The starting design was a 79-residue minibinder with three helices, modelled against large ribosomal subunit protein bL17 from the Terrabacteria group.

Target sequence: MRKLGRPSGHRKMMLKNLTTDLLKYGRIETTEARAREVRRVTEKIITLAKKDDLASRRLVLKQVLDETTVKNLFENIAPKYKDRNGGYVRIIKSAPRRGDATPTAIVELV

Starting binder sequence: MSEELKKQVEKLIKLVNEYLKNGKPGVVKLKSKSGKEYDVKASDVWAQIMDDDVFDYDGPEDAFEFAMEEVIEKLEAQQ

The two are predicted to dock like this:
């Protein structure tokens, strides 16, 4: 069943918050592991937003918590990528600066 | 995705958009993996999508395909 291995409520909410922030600000900093997941989710959201109908808007609202950000996504962000299939988000790995060794990355809209 | 499945998904999306716009419930005939047919409300497929807390689909067609499969599996489990 597809539902086996579902992420916890905390991880799911973290992804929603990071995804919303990426779309809202265009750029975020997070851990490298989170960056890969945020990129995957954000690219799926942009793909959904290329088709502007009620179902697509409701699907996006599952992940993007801010209605103003959703409106901007459909009106401004998604049209920017109309002629591109994927590749809407890049990850820039940060150089390690601390001794804790946790890798960080910058995630930004292309 | 097979051509038959694509047609089912396209019809389902259209019916859901009409449901969201005006509340009209649409019905679509879906086949299980065993070949058994079910008459399923488009609103039930939509409810399945809204209840799903995993965001792992490539566009609306993929989301609807997953939800169709989940609805059929639930109906078969009731038998």
């Amino acid at each position: 069943m597809r539902k086996l291995g579902r992420p916890s409520g905390h991880r799911k909410m973290m992804l929603k918050n990071l995804t919303t922030d990426l779309l809202k600000y265009g750029r975020i900093e997070t851990t490298e592991a989170r960056a890969r997941e945020v990129r995957r989710v954000t690219e799926k959201i942009i793909t959904l937003a290329k088709k502007d109908d009620l179902a697509s808007r409701r699907l996006v609202l599952k992940q993007v918590l801010d209605e103003t950000t959703v409106k901007n996504l459909f009106e401004n962000i998604a049209p920017k990528y109309k002629d591109r299939n994927g590749g809407y988000v890049r990850i820039i790995k940060s150089a390690p600066r601390r001794g804790d060794a946790t890798p960080t990355a910058i995630v930004e809209l292309v | 995705m097979s051509e038959e499945l694509k047609k089912q998904v396209e019809k389902l999306i259209k019916l859901v958009n009409e449901y969201l716009k005006n509340g009209k419930p649409g019905v679509v005939k879906l086949k299980s993996k065993s070949g058994k047919e079910y008459d399923v409300k488009a609103s039930d497929v939509w409810a399945q999508i809204m209840d799903d807390d995993v965001f792992d689909y490539d566009g609306p067609e993929d989301a609807f395909e997953f939800a169709m499969e989940e609805v059929i599996e639930k109906l078969e489990a009731q038998q």

Binder N17 and L20 on helix 1, W46 on helix 2 and F64 on helix 3 gathered around the target stretch from D53 to L59. The binder loop between helices 2 and 3 laid F55 and Y57 against target L48 and its neighbours, while its aspartates paired with target R2, R6, K12 and K44. All structures and binding effects described here were computed, not measured. Each variant was built on the best design so far, called the incumbent, and compared with it.

## Variant 1: Y57A

Y57A likely loosened binding, according to the prediction, and was dropped. In the binder loop, Y57 had covered target L48 and L59, whereas the alanine variant could not be placed reliably on the target. A methyl group cannot reach as far as an aromatic ring, so the mutation probably left those leucines exposed.

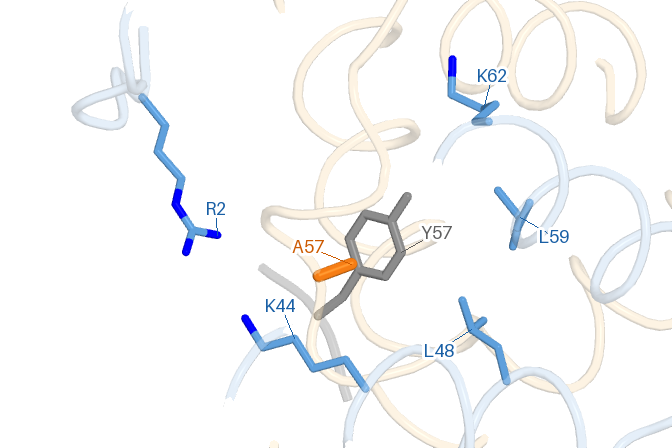
Y57A near target L48 and L59, with the old side chain gray, the new one orange and target residues blue. Each close-up shows one of several predicted models, with close polar atoms joined by dashes; the text counts only contacts that most of the models share.

## Variant 2: D58S

D58S was predicted to hurt binding. The loop aspartate had formed a salt bridge with target K44, and with serine the modelled complex became uncertain. Serine can hydrogen-bond but is neutral, which suggested that the negative charge mattered.

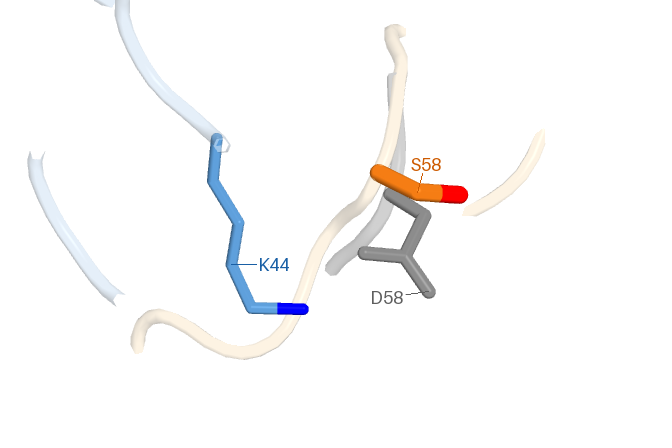
D58S beside target K44.

## Variant 3: L20M

With L20M, computed binding came out weaker than for the incumbent. From helix 1, the leucine had rested against target L54, A55 and R58; the methionine variant had no dependable placement. Both residues are hydrophobic, but methionine is unbranched and more flexible, and may have fitted less snugly.

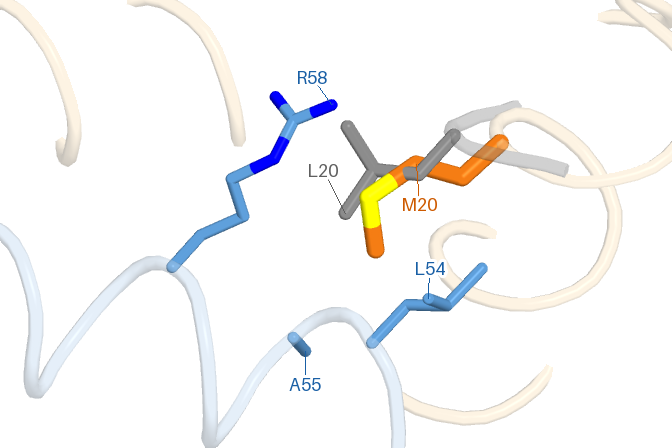
L20M with target L54, A55 and R58.

## Variant 4: A63S

A63S was expected to bind more loosely than the incumbent. This helix 3 alanine had only grazed target L59, yet serine left the binding arrangement unresolved. So light a contact hardly explained the loss, though a hydroxyl may have been unwelcome beside a leucine.

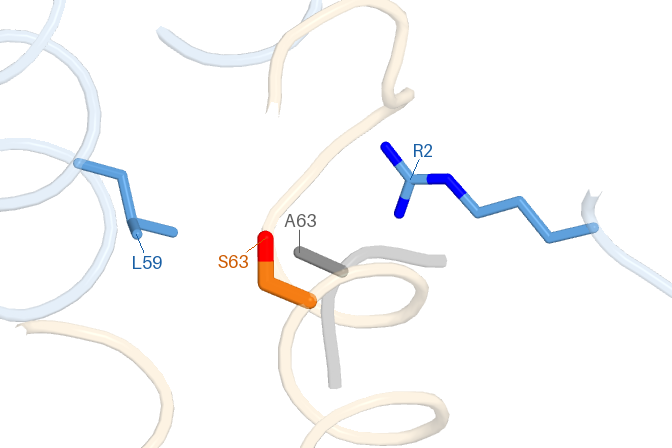
A63S with target R2 and L59.

## Variant 5: N17E

N17E hurt predicted binding severely. On helix 1, the asparagine had lain against target D53, hydrogen-bonding to it and to the backbone of target A55. No trustworthy complex emerged with glutamate. An amide can both donate and accept hydrogen bonds, whereas a carboxylate only accepts them, and its charge would probably also repel target D53.

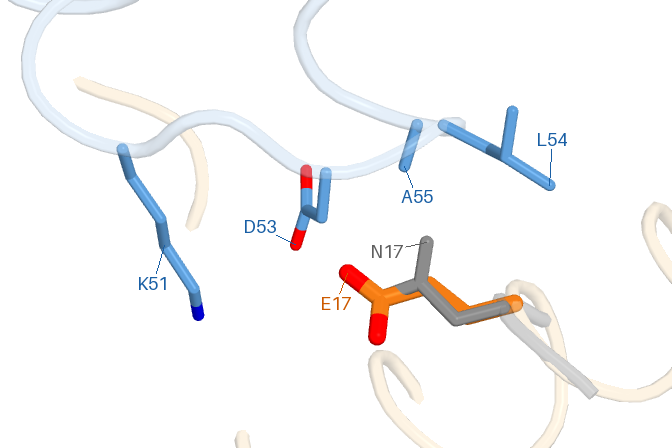
N17E laid onto the incumbent's pose, with target K51, D53, L54 and A55.

## Variant 6: F55Q, Y57F and K74R

With F55Q, Y57F and K74R together, modelled binding came out weaker, and the new contacts could not be established. Binder F55 had nestled among target K44, I45, L48 and Q63, and binder Y57 against target L48 and L59. Binder K74, on helix 3, had no lasting partner. Trading the F55 ring for a polar amide was a plausible cause, but no mutation could be singled out.

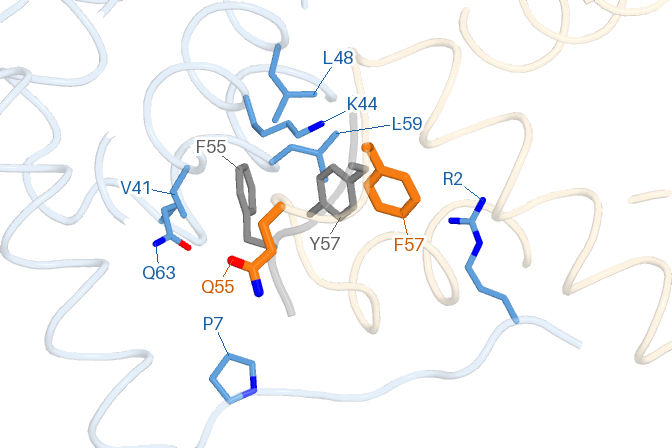
F55Q and Y57F with target residues including K44, L48, L59 and Q63.

## Variant 7: W46F, V54L and E73Y

The combination of W46F, V54L and E73Y was predicted to loosen binding. Binder W46 had spanned target A55, R58 and L59, binder V54 had leaned on target R6, and binder E73 had made no persistent contact. The variant's position on the target was unclear. A smaller ring at position 46 may have covered less surface, although either of the other mutations could have contributed.

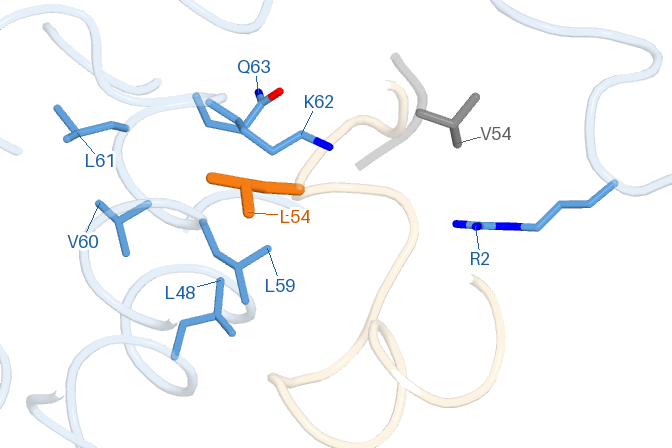
V54L laid onto the incumbent's pose, with target residues including L48, L59, K62 and Q63.

## Variant 8: L20F

L20F hurt binding in the calculations. Where leucine had met target L54, A55 and R58, phenylalanine gave no reliable arrangement. Taken with L20M, this suggested that the site selected for shape as well as hydrophobicity.

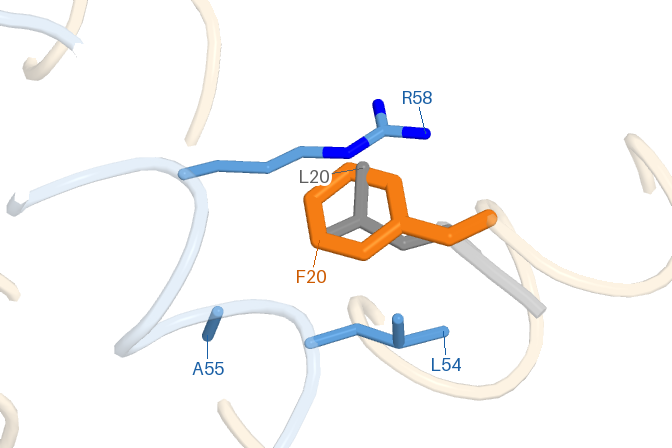
L20F beside target L54, A55 and R58.

## Variant 9: L20W

With L20W, predicted binding came out far weaker than for the incumbent. Leucine's fit against target L54, A55 and R58 again gave way to an uncertain complex. All three replacements had now lost, the bulkiest by the most, consistent with a site suited to a compact, branched side chain.

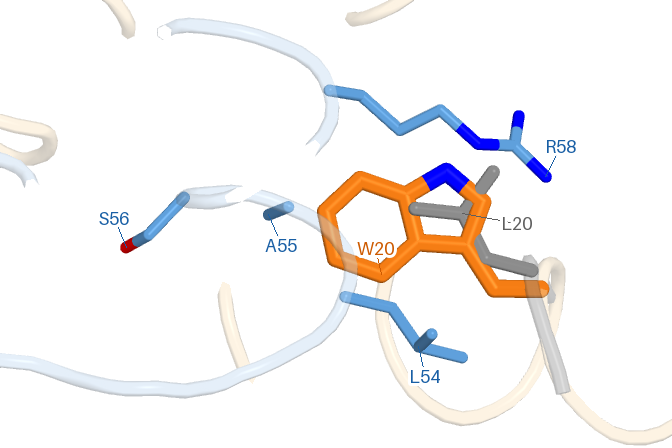
L20W laid onto the incumbent's pose, with target L54, A55, S56 and R58.

## Variant 10: F66D

F66D left expected binding on par with the incumbent and was not kept. The helix 3 phenylalanine had merely brushed target R2, and aspartate found no stable partner. This drastic change in chemistry was probably tolerated because the position contributed little to that interface.

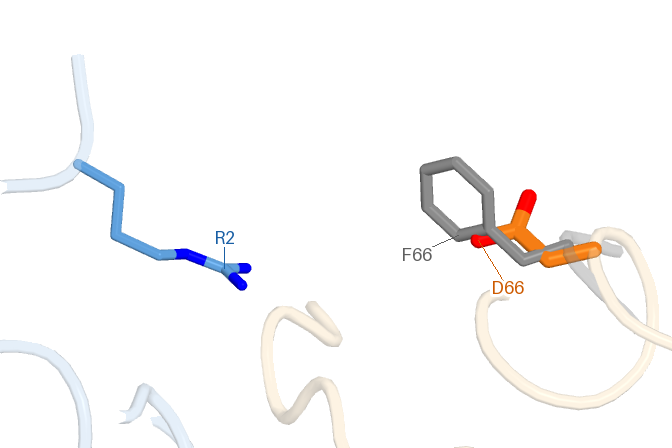
F66D near target R2.

## Variant 11: V54L

Evaluated alone, V54L was predicted to hurt binding. The loop valine had touched target R6, while the leucine variant could not be positioned with confidence. The longer side chain may have disturbed the loop's fit. This mutation could therefore have accounted for the loss in variant 7, leaving the effects of W46F and E73Y unknown.

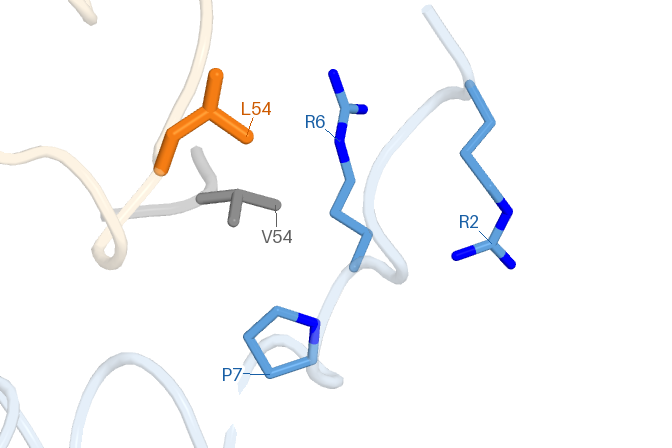
V54L with target R2, R6 and P7.

## Variant 12: D53N

With D53N, computed binding came out weaker. Binder D53 had lain against target R6 and formed salt bridges with both R6 and K12; with asparagine, the interface was poorly defined. Because asparagine keeps nearly the same shape, the missing charge was the likeliest explanation.

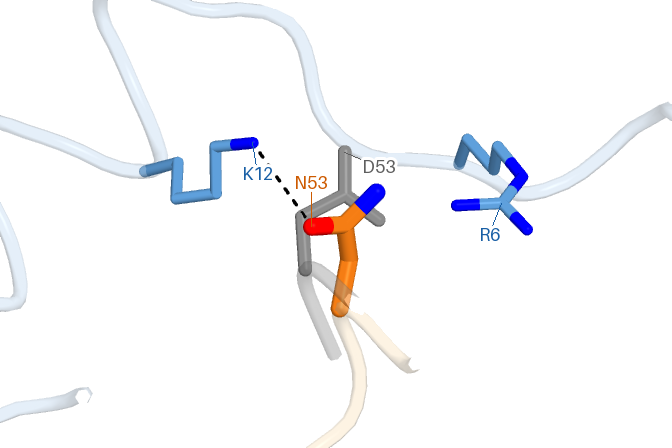
Binder mutation D53N with target R6 and K12.

## Variant 13: N17K

N17K was modelled as a looser binder, so the starting design remained the incumbent. Lysine might have paired with target D53, but no convincing arrangement replaced asparagine's hydrogen bonds to that residue and the target A55 backbone. Long side chains of either charge had now lost, suggesting that the short amide's geometry mattered.

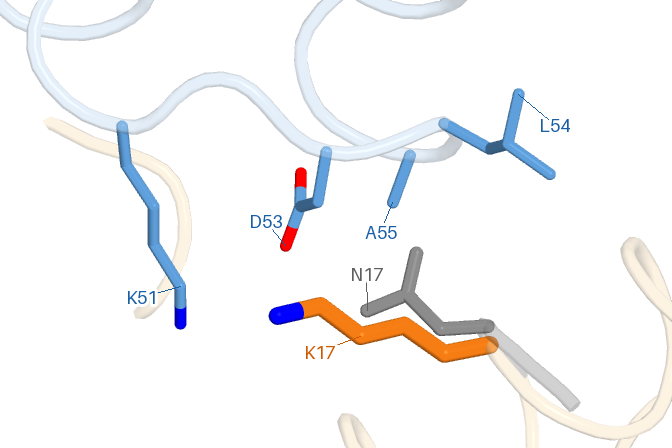
N17K laid onto the incumbent's pose, with target K51, D53, L54 and A55.

## Variant 14: I49L

I49L was predicted to help binding, and this variant became the incumbent. On helix 2, isoleucine had offered only a backbone hydrogen bond to target K62. Leucine kept that bond and also reached target L59, probably because its branch lies one carbon farther from the backbone.

Elsewhere, binder D52 lost its salt bridge to target R6, binder V54 left that same arginine, and binder Y57 parted from target L59. The new hydrophobic contact apparently outweighed these losses.

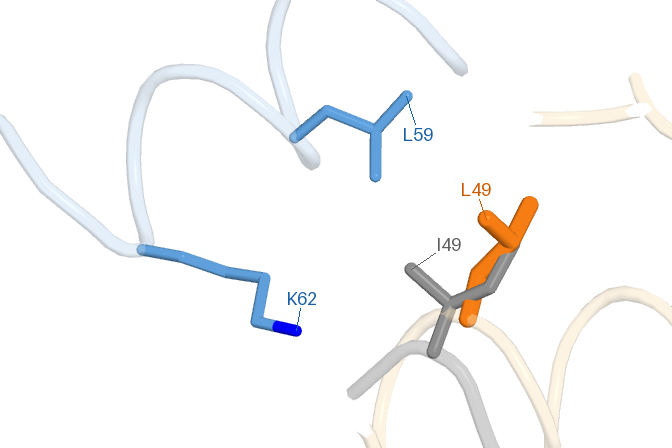
I49L with target L59 and K62.

## Variant 15: I13E, F55L and P60I

With I13E, F55L and P60I added to I49L, predicted binding came out stronger, and all three were carried forward. On helix 1, I13 had scarcely reached target K51 and D53. Glutamate settled against that lysine and formed a salt bridge, though it also approached the like-charged target D53. In the loop, F55 had contacted target K44, I45, L48 and Q63, whereas leucine met target V41 and Q63. On helix 3, P60 had touched target L48 and K51, and isoleucine touched target K51 and S56.

Binder M50 also gained a backbone hydrogen bond to target K62, and binder V54 moved against target L59 and K62. Binder D53 and D56 lost their salt bridges to target R6 and K44, respectively. The new charge pair and the repacking may both have helped, but their contributions could not be separated.

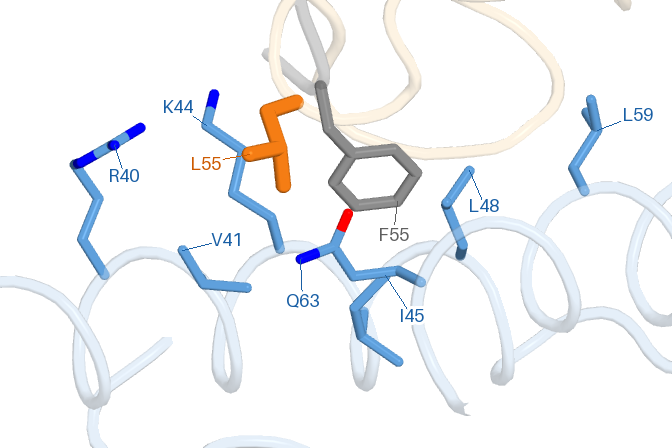
F55L with target residues including V41, K44, I45, L48 and Q63.

## Variant 16: E61R

E61R was predicted to bind far more tightly and gave the new incumbent. The helix 3 glutamate had only skimmed target K51, and arginine put a positive charge near that lysine, which would ordinarily be unfavorable. The local contacts therefore did not explain the gain.

Farther away, binder L20 picked up contact with target R58, and binder V54 shifted from target L59 and K62 to target K44 and I45. Binder E13 no longer pressed against target K51 but kept the salt bridge. The benefit may have come indirectly, through a change in how the binder sat.

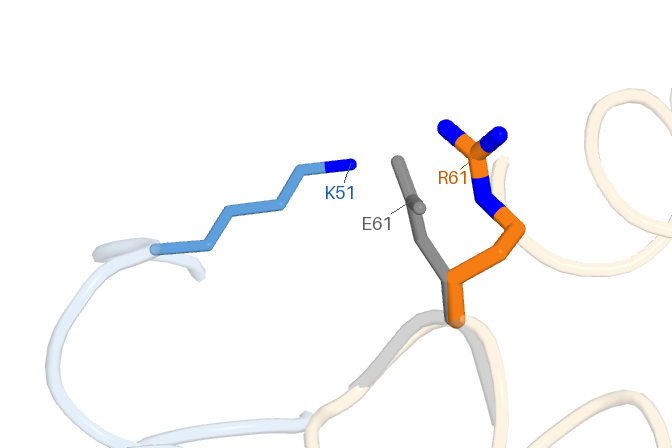
E61R beside target K51.

## What the target favored

The best design carried I13E, I49L, F55L, P60I and E61R. Its predicted binding was far better than the starting design's, and its interface was modelled with confidence.

Final binder sequence: MSEELKKQVEKLEKLVNEYLKNGKPGVVKLKSKSGKEYDVKASDVWAQLMDDDVLDYDGIRDAFEFAMEEVIEKLEAQQ

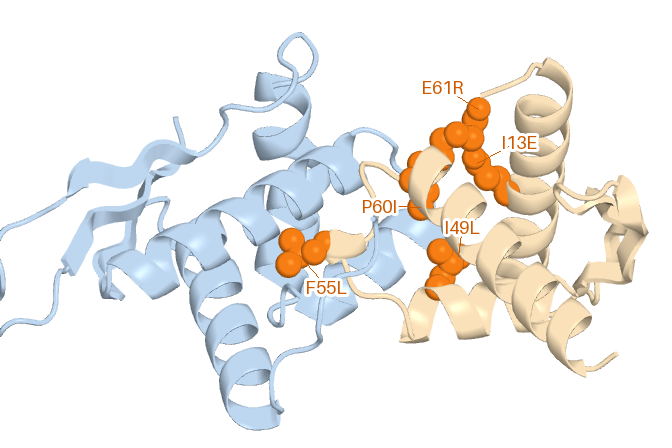
The final complex, with the target pale blue, the binder pale orange and side chains that differ from the start shown as orange spheres.

Around target D53 to L59, the predictions favored a close fit: a short hydrogen-bonding amide at binder position 17 and leucines at 20 and 49, alongside the broad ring of W46. Over target V41 to K51, they favored hydrophobic cover from binder V54, L55, Y57 and I60, although L55 and I60 won only as a group with E13.

The target's basic residues favored acidic partners. In the final model, binder E13 paired with target K51 and binder D58 with target K44, while binder D51, D52, D62 and E70 engaged the target's N-terminal R2, K3 and R6. Binder position 61 was the exception, with arginine strongly preferred to glutamate for reasons that remained unclear.

On the binder, the predictions argued against long charged residues at 17, methionine or aromatic rings at 20, leucine at 54, alanine at 57, serine at 63, and neutralizing D53 or D58, all tested on the starting design. Overall, they favored closely fitting hydrophobic side chains and a well-placed amide, bordered by acids within reach of the target's lysines and arginines.